# A nanobody against Lolium SUMO

A histidine sits in an otherwise largely acidic patch of the small ubiquitin-related modifier (SUMO) from Lolium, with a phenylalanine and a leucine nearby. This patch was the site for a nanobody, varied here through a series of designs.

Target sequence: MSGVTSGGGGGDGRMNVKVKGQDGEEVFFRVKGSTRLKKLMNAYCDHKSMRANSFVFLFDGHRINGEQTPGELEMEEGDTIAAMLPQTGG

Starting nanobody: QVQLVESGGGLVQPGGSLRLSCAASGFTFSDYTMNWYRQVPGQGLEWVTSIYPRGNEVYADSVKGRFTVSRDNPKSTVSLQMNSLKPEDTGVYYCMALKRGKTPIIHWGQGTQVTVSS

Predicted complex (target, then binder):
């Protein structure tokens, strides 16, 4: 039973998901598969001293939104979300 | 040789339905996230939907409830059922396969035209 932290009741397994900005900085967030991604997105904006919704977040090459969860996107330990500033005029 | 071949496009009236298909070869299909994108006239490339290796589906808000993506791993196909079509859905629909990794592997199809017009 080595490596099991919760005997059958775990439902709260956490994973590290990193957000990589255009500046190359990687910020790690520890989340559950059921965590709504808006929590991660808002925390990232706060970390960058930017207002909420300042970034477009991409996973697997497509835009994701705050109502989605890591479980719905089949995220795994160490997966990367890209954070991009919207293009002016675009 | 890697190939993604889309089919099933065509001309349909508003409110109609189409089913697109994408046949894949040359890679281990079950390892890939399968995606549909569309090029709408006068706009950039727009993400429509993805289906992940274990079968979870995600949709753009503009198509949720109307479109259904599915995959058949033994046949190496992904399909897009498009119901309640609107003129705004007109565009070239592309199948895209993505394998996650340190350097993601991406394959694109050549596209199939969908035209929704009264």
């Amino acid at each position: 039973m080595s490596g099991v932290t919760s005997g059958g009741g775990g439902g709260d397994g956490r994973m590290n998901v990193k957000v990589k900005g255009q500046d190359g900085e990687e910020v790690f967030f520890r989340v559950k598969g059921s965590t709504r991604l808006k929590k991660l997105m808002n925390a990232y904006c706060d970390h960058k001293s930017m207002r909420a919704n300042s970034f477009v977040f991409l996973f697997d090459g497509h835009r994701i939104n705050g109502e989605q969860t890591p479980g719905e996107l089949e995220m795994e330990e160490g997966d990367t979300i890209a954070a991009m500033l919207p293009q002016t005029g675009g | 040789q890697v190939q993604l071949v889309e089919s099933g496009g065509g001309l349909v009236q508003p409110g109609g339905s189409l089913r697109l298909s994408c046949a894949a070869s040359g890679f281990t299909f079950s390892d890939y996230t399968m995606n549909w994108y569309r090029q709408v006239p006068g706009q950039g490339l727009e993400w429509v939907t993805s289906i992940y290796p274990r079968g979870n589906e995600v949709y753009a808000d503009s198509v949720k409830g109307r479109f259904t993506v599915s995959r058949d791993n033994p046949k190496s196909t992904v399909s897009l059922q498009m119901n309640s079509l609107k003129p705004e859905d007109t565009g070239v629909y592309y199948c895209m396969a993505l394998k996650r990794g340190k350097t993601p592997i991406i394959h694109w199809g050549q596209g199939t035209q969908v035209t929704v017009s009264s």

All structures were computed, and each change in binding reflects how a structure-predicting model judged the variant's interface, with nothing measured. Residues are numbered sequentially along each chain, without an antibody numbering scheme.

At the start, the binder's framework residue Trp47 rested on that histidine, target His62. CDR2 ran along target Gly71 to Glu74, while CDR3 met target Phe59, Asp60 and Asp79.

## CDR2 between target His62 and Glu76

Design 1 made S50Y+Y52M. Binder Ser50 had grazed target His62, while Tyr52 hydrogen-bonded to it and packed against target Leu73 and Glu74. The design ranked far worse than the start. No reliable pose emerged, so crowding at 50 and loss of the ring at 52 were only possible explanations.

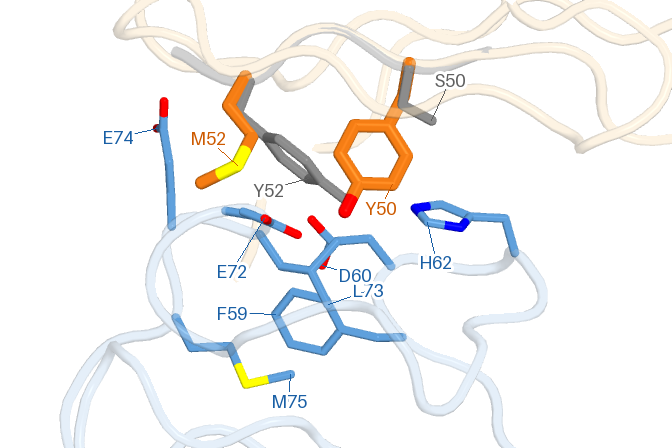
S50Y+Y52M laid onto the starting pose near target His62, Leu73 and Glu74, with old side chains gray, new ones orange and target residues blue. In every panel, a dashed line is a polar contact in that particular model; a bond that most other predictions lack is treated as absent in the text.

Design 2 carried R54K+E57R. Binder Arg54 had packed on target Glu74, hydrogen-bonded to it through the backbone and formed a salt bridge with Glu76; binder Glu57 had no lasting contact. Predicted affinity was much higher, and this became the current lead. Lys54 kept the Glu74 contacts but lacked the salt bridge, and Arg57 made no stable contact. The contacts did not explain the gain, though a more positive loop may have suited the acidic surface.

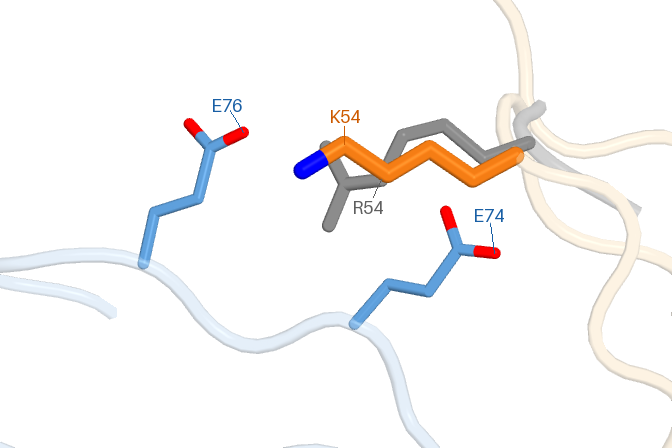
R54K beside target Glu74 and Glu76.

Design 3 added Y52F+P104E, removing the hydroxyl from binder Tyr52, which bonded to target His62, and replacing Pro104, which had no regular partner. It was predicted to bind more tightly and became the current lead. Phe52 packed against target Phe59, Asp60, His62, Leu73 and Glu74, and Glu104 formed a salt bridge with target Lys20. Binder Thr33 and Asn35 gained hydrogen bonds to target Asp60, while Arg100 left Phe59 and Asp60. Either the hydrophobic packing or the new charge pair could have helped.

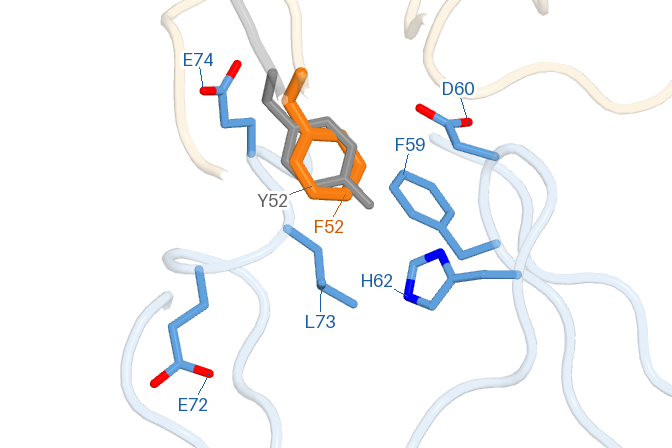
Y52F among target Phe59, Asp60, His62, Leu73 and Glu74.

## CDR3 along the target strands, and the rim near Leu73

Design 4 introduced G101N+K102R. The backbone of binder Gly101 had hydrogen-bonded to target Asp60 and to the backbone of Thr80; binder Lys102 only brushed Asp60. The modelled interface deteriorated sharply. Asn101 kept the Asp60 bond but lost the one to Thr80, and Arg102 found no partner. Binder Thr33, Asn35 and Phe52 also lost contacts. Glycine may have allowed a backbone shape that asparagine held less easily.

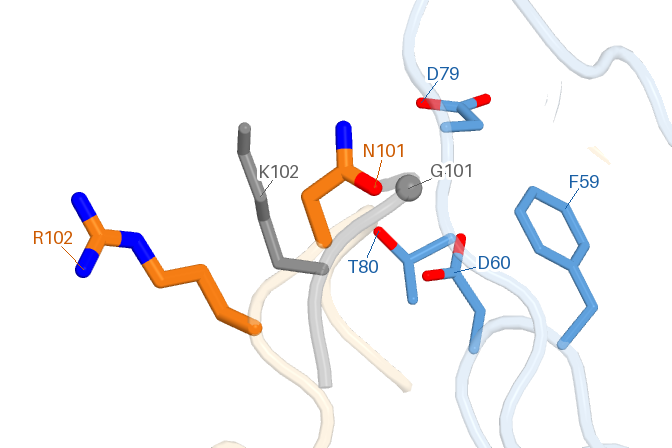
G101N+K102R near target Asp60, Asp79 and Thr80.

In design 5, V58I+L98V changed binder Val58, which lay against target His62, and Leu98, which lay against Asp60. It ranked better and took over as the current lead. Ile58 reached target Leu73 as well as His62, Val98 still packed on Asp60, and binder Thr103 gained contact with target Ala82. Isoleucine's extra carbon plausibly filled a hydrophobic gap, although the shorter residue at 98 could also have let CDR3 settle.

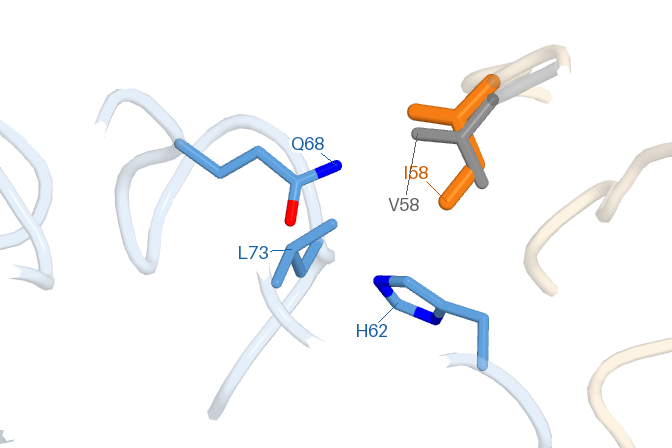
V58I beside target His62, Gln68 and Leu73.

Design 6 tested I58T+R100Q. Binder Ile58 had bridged target His62 and Leu73, and Arg100 by now formed salt bridges with target Glu76 and Asp79. Predicted affinity was much lower. Thr58 merely skimmed His62, Gln68 and Leu73, while Gln100 hydrogen-bonded to the Glu74 backbone instead. The salt bridges from binder Lys54 and Glu104 vanished too, as did Thr103's packing on Ala82. Lost packing and lost charge were both plausible causes.

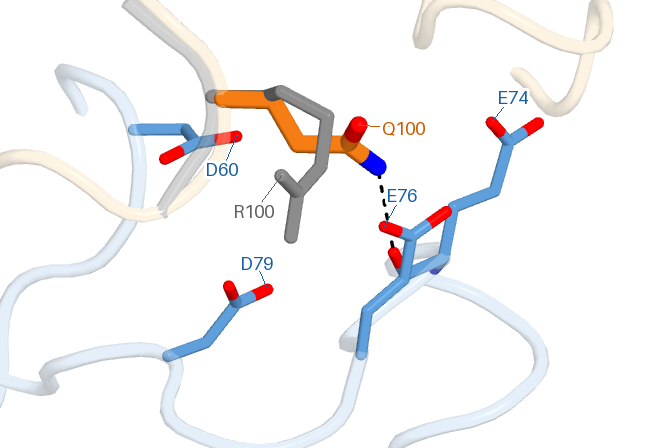
R100Q near target Glu74, Glu76 and Asp79.

Design 7, I58T+T103G, again replaced the isoleucine on target His62 and Leu73, together with binder Thr103, which packed on target Thr80 and Ala82. It was predicted to bind much more weakly. Thr58 again made only glancing contact, and Gly103 just brushed target Asp60. Both substitutions removed carbon that had covered the target, the likely cost.

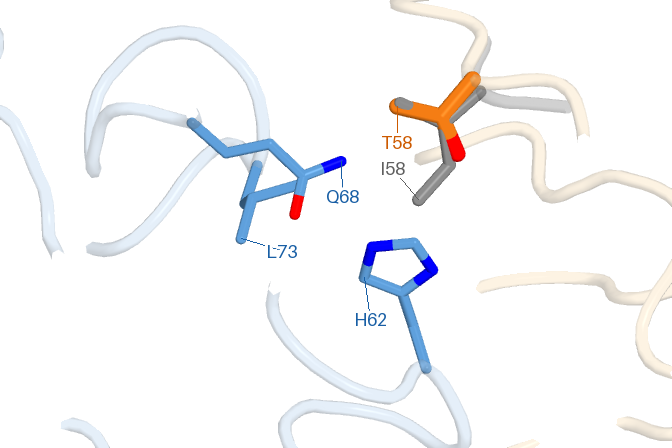
I58T beside target His62, Gln68 and Leu73.

## Facing the target's acidic loops

Design 8 combined N35D+K54L. Binder Asn35 had hydrogen-bonded to the backbone of target Asp60, and Lys54, besides contacting Glu74, now had a salt bridge with Glu76. The design ranked far worse. Asp35 lost the hydrogen bond, and Leu54 kept only the Glu74 contacts. Both made the binder more negative against an acidic site, probably unfavorably. The missing salt bridge was an incomplete explanation, since design 2 had also lacked it.

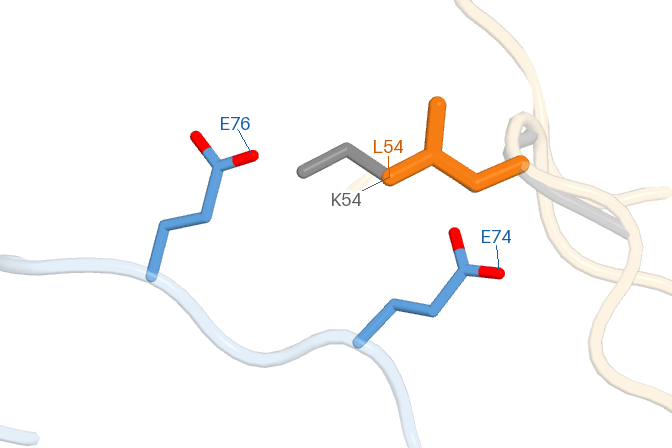
K54L beside target Glu74 and Glu76.

Design 9 made S50G+R100S, altering binder Ser50, at the edge of target His62, and Arg100, paired with Glu76 and Asp79. Predicted affinity was about unchanged, and the current lead stayed. Gly50 made no lasting contact, and Ser100 only grazed target Asp60 and Asp79. The arginine's salt bridges thus seemed dispensable, unless Gly50 compensated, which shifted suspicion in design 6 toward I58T.

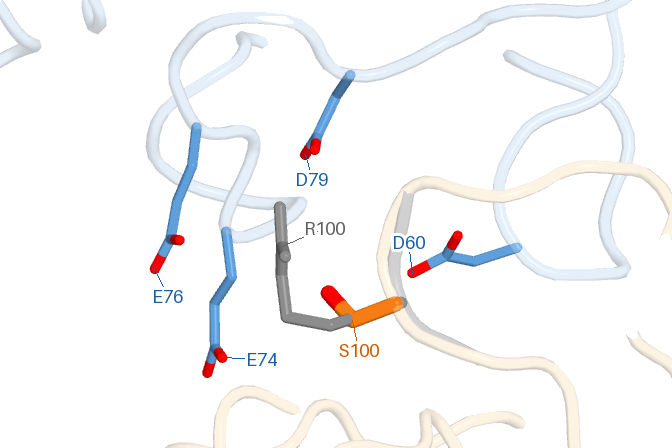
R100S near target Asp60, Glu76 and Asp79.

## Around target Phe59, Asp60 and the Leu73 helix

Design 10 carried F52H+G101Q. Binder Phe52 had nestled against target Phe59, Leu73 and Glu74, and Gly101 made its backbone bonds to Asp60 and Thr80. It ranked far worse, and the model could not place it with confidence. A polar ring may have suited the hydrophobic spot poorly, and another side chain at 101 may have strained CDR3.

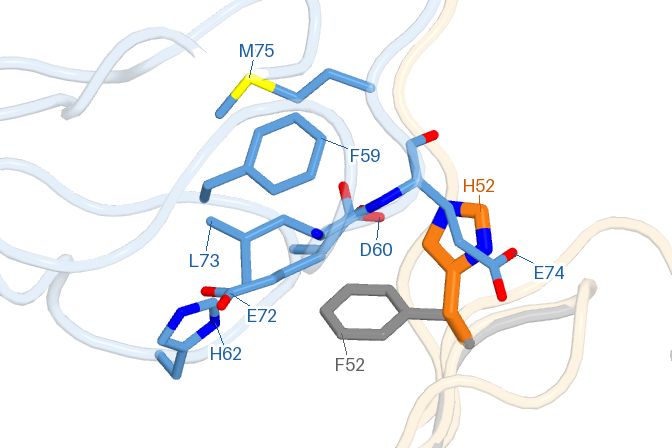
F52H laid onto the current lead's pose near target Phe59, Leu73 and Glu74.

Design 11 paired N35R+F52I, replacing binder Asn35, bonded to the target Asp60 backbone, and Phe52, set against Phe59, Leu73 and Glu74. Predicted affinity fell steeply. With no dependable pose, any reason was conjecture: arginine may have been too long despite its charge, and branched isoleucine a poor substitute for a flat ring.

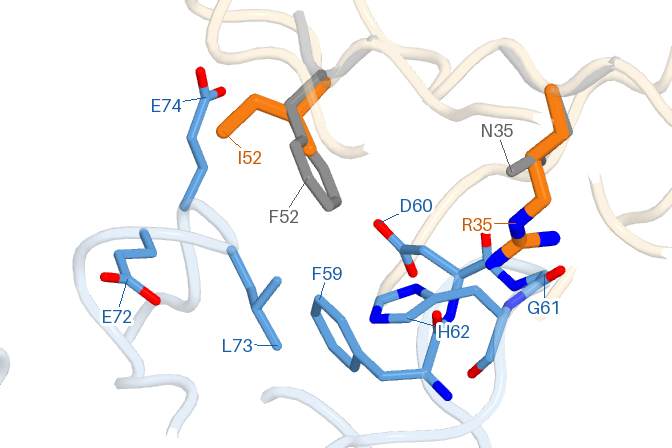
N35R+F52I laid onto the current lead's pose near target Phe59, Asp60 and Leu73.

Design 12 introduced S50P+N56F. Binder Ser50 lay lightly on target His62, and Asn56 hydrogen-bonded to the backbone of target Gly71 and Glu72 while also contacting Glu74. The modelled interface deteriorated greatly. Pro50 packed on His62 and Phe56 on Glu72 and Glu74, and binder Phe52 and Met96 gained packing. However, the Gly71 and Glu72 bonds disappeared, along with Thr103's contact with Ala82. Extra packing apparently could not offset those losses, or proline distorted its strand.

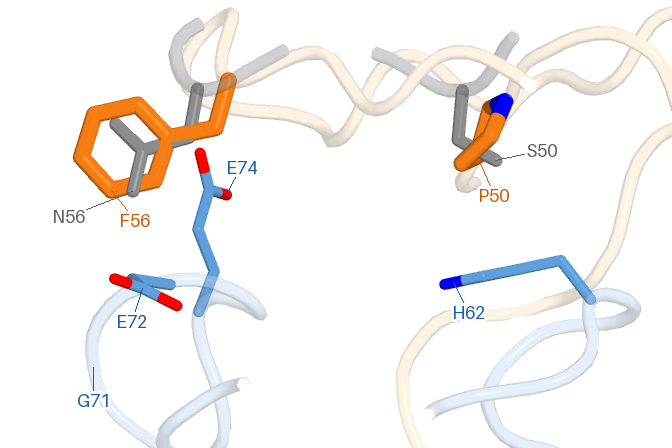
S50P+N56F near target His62, Gly71, Glu72 and Glu74.

In design 13, T33V+G55L replaced binder Thr33, which packed on and hydrogen-bonded to target Asp60, and Gly55, whose backbone bonded to Glu74. Much weaker binding was predicted. Leu55 kept its backbone bond, but Val33 hardly reached Asp60. Binder Arg100 and Thr103 gained contact with Asp60, while Asn35, Phe52 and Gly101 lost their links to Asp60, Phe59 and Thr80, respectively. Valine resembles threonine without the hydroxyl, suggesting that this group mattered, though leucine could also have strained CDR2.

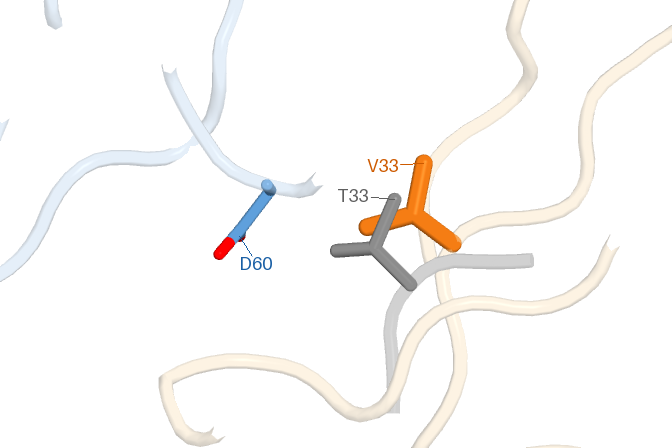
T33V beside target Asp60.

Design 14 tested P53S+I58T. Binder Pro53 had only brushed target Glu74, while Ile58 covered His62 and Leu73. The design ranked far worse. Ser53 gained a backbone hydrogen bond to Glu74, but Thr58 again sat loosely. Every design with this smaller, polar residue at 58 had fared badly, which implicated it, although it never appeared alone.

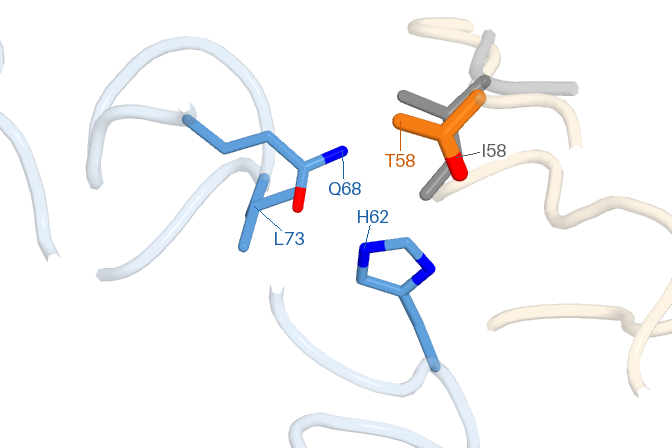
I58T near target His62, Gln68 and Leu73.

Design 15 made T33I+M96L, changing binder Thr33, bonded to target Asp60, and Met96, in faint contact with Gly61. Predicted affinity was far lower, and no trustworthy pose was found. Like valine, isoleucine could not hydrogen-bond to the carboxylate, a possible common cause, but the part played by Leu96 remained unknown.

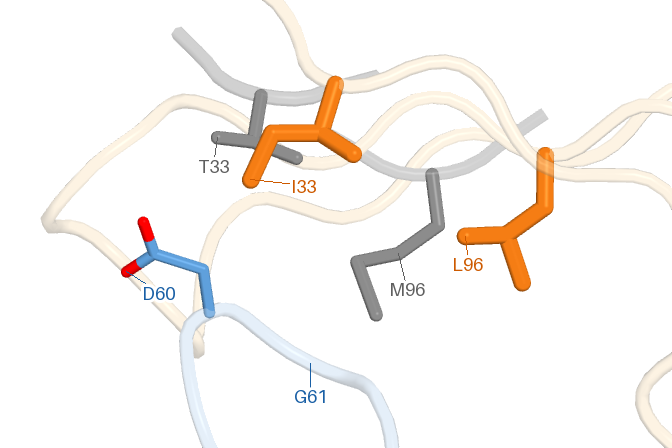
T33I+M96L laid onto the current lead's pose near target Asp60 and Gly61.

Design 16 combined F52M+N56Y. Binder Phe52 had touched target Phe59, Leu73 and Glu74, and Asn56 had bonded to the Gly71 and Glu72 backbone. It was predicted to bind far more weakly. Met52 packed on His62, Leu73 and Glu74 but missed Phe59. Tyr56 hydrogen-bonded to Glu72 and packed along Glu72 to Glu74, yet lost Gly71, and binder Lys54 lost its Glu76 salt bridge. As in design 12, a large ring seemed a poor replacement for asparagine, though Met52 may have shared the cost.

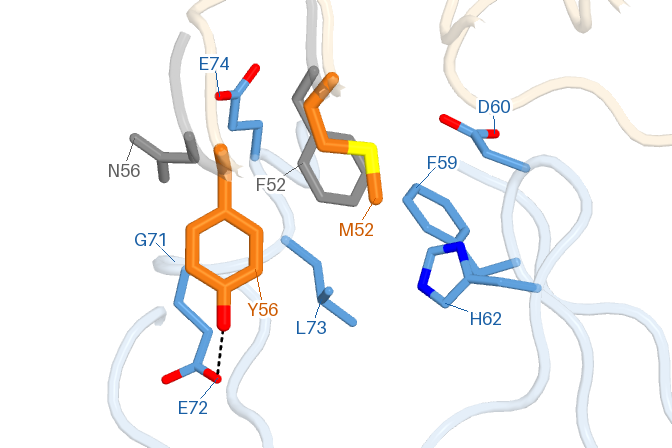
F52M+N56Y near target Phe59, His62 and Gly71 to Glu74.

## The whole interface

The best overall was design 5, carrying Y52F+R54K+E57R+V58I+L98V+P104E. It ranked far better than the start, with a confidently predicted interface.

Final nanobody: QVQLVESGGGLVQPGGSLRLSCAASGFTFSDYTMNWYRQVPGQGLEWVTSIFPKGNRIYADSVKGRFTVSRDNPKSTVSLQMNSLKPEDTGVYYCMAVKRGKTEIIHWGQGTQVTVSS

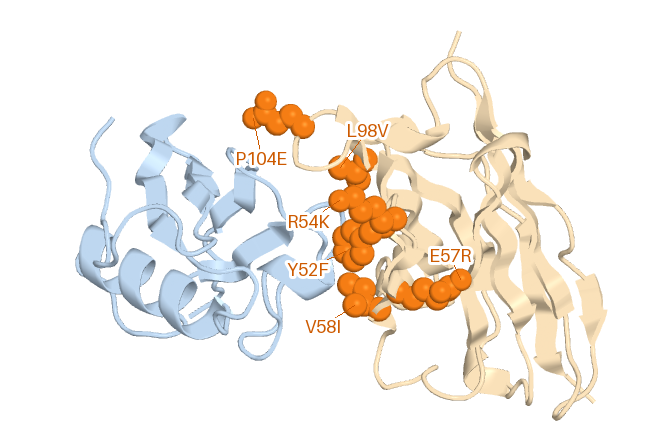
The final complex, with the target pale blue, the binder pale orange and side chains that differ from the start as orange spheres.

Substitutions always came in pairs, so preferences at single positions remained inferences. The predictions favored hydrophobic cover for the target's center: phenylalanine at binder position 52 against target Phe59 and Leu73, isoleucine at 58 across His62 and Leu73, and the unchanged Trp47 on His62.

Around that center they favored compact hydrogen-bonding residues: binder Thr33 and Asn35 for target Asp60, and Asn56 for the Gly71 and Glu72 backbone. CDR2 did best with Gly55 beside target Glu74 and positive residues at 54 and 57. In CDR3, the favored set was Val98 on target Asp60, Gly101 against the Thr80 backbone, Thr103 over Thr80 and Ala82, and Glu104 opposite Lys20. Arg100 appeared replaceable despite its salt bridges.

The predictions argued against bulk at binder positions 50, 55 and 56, purely hydrophobic side chains at 33, charge at 35, histidine or nonaromatic residues at 52, threonine at 58, and giving up glycine at 101.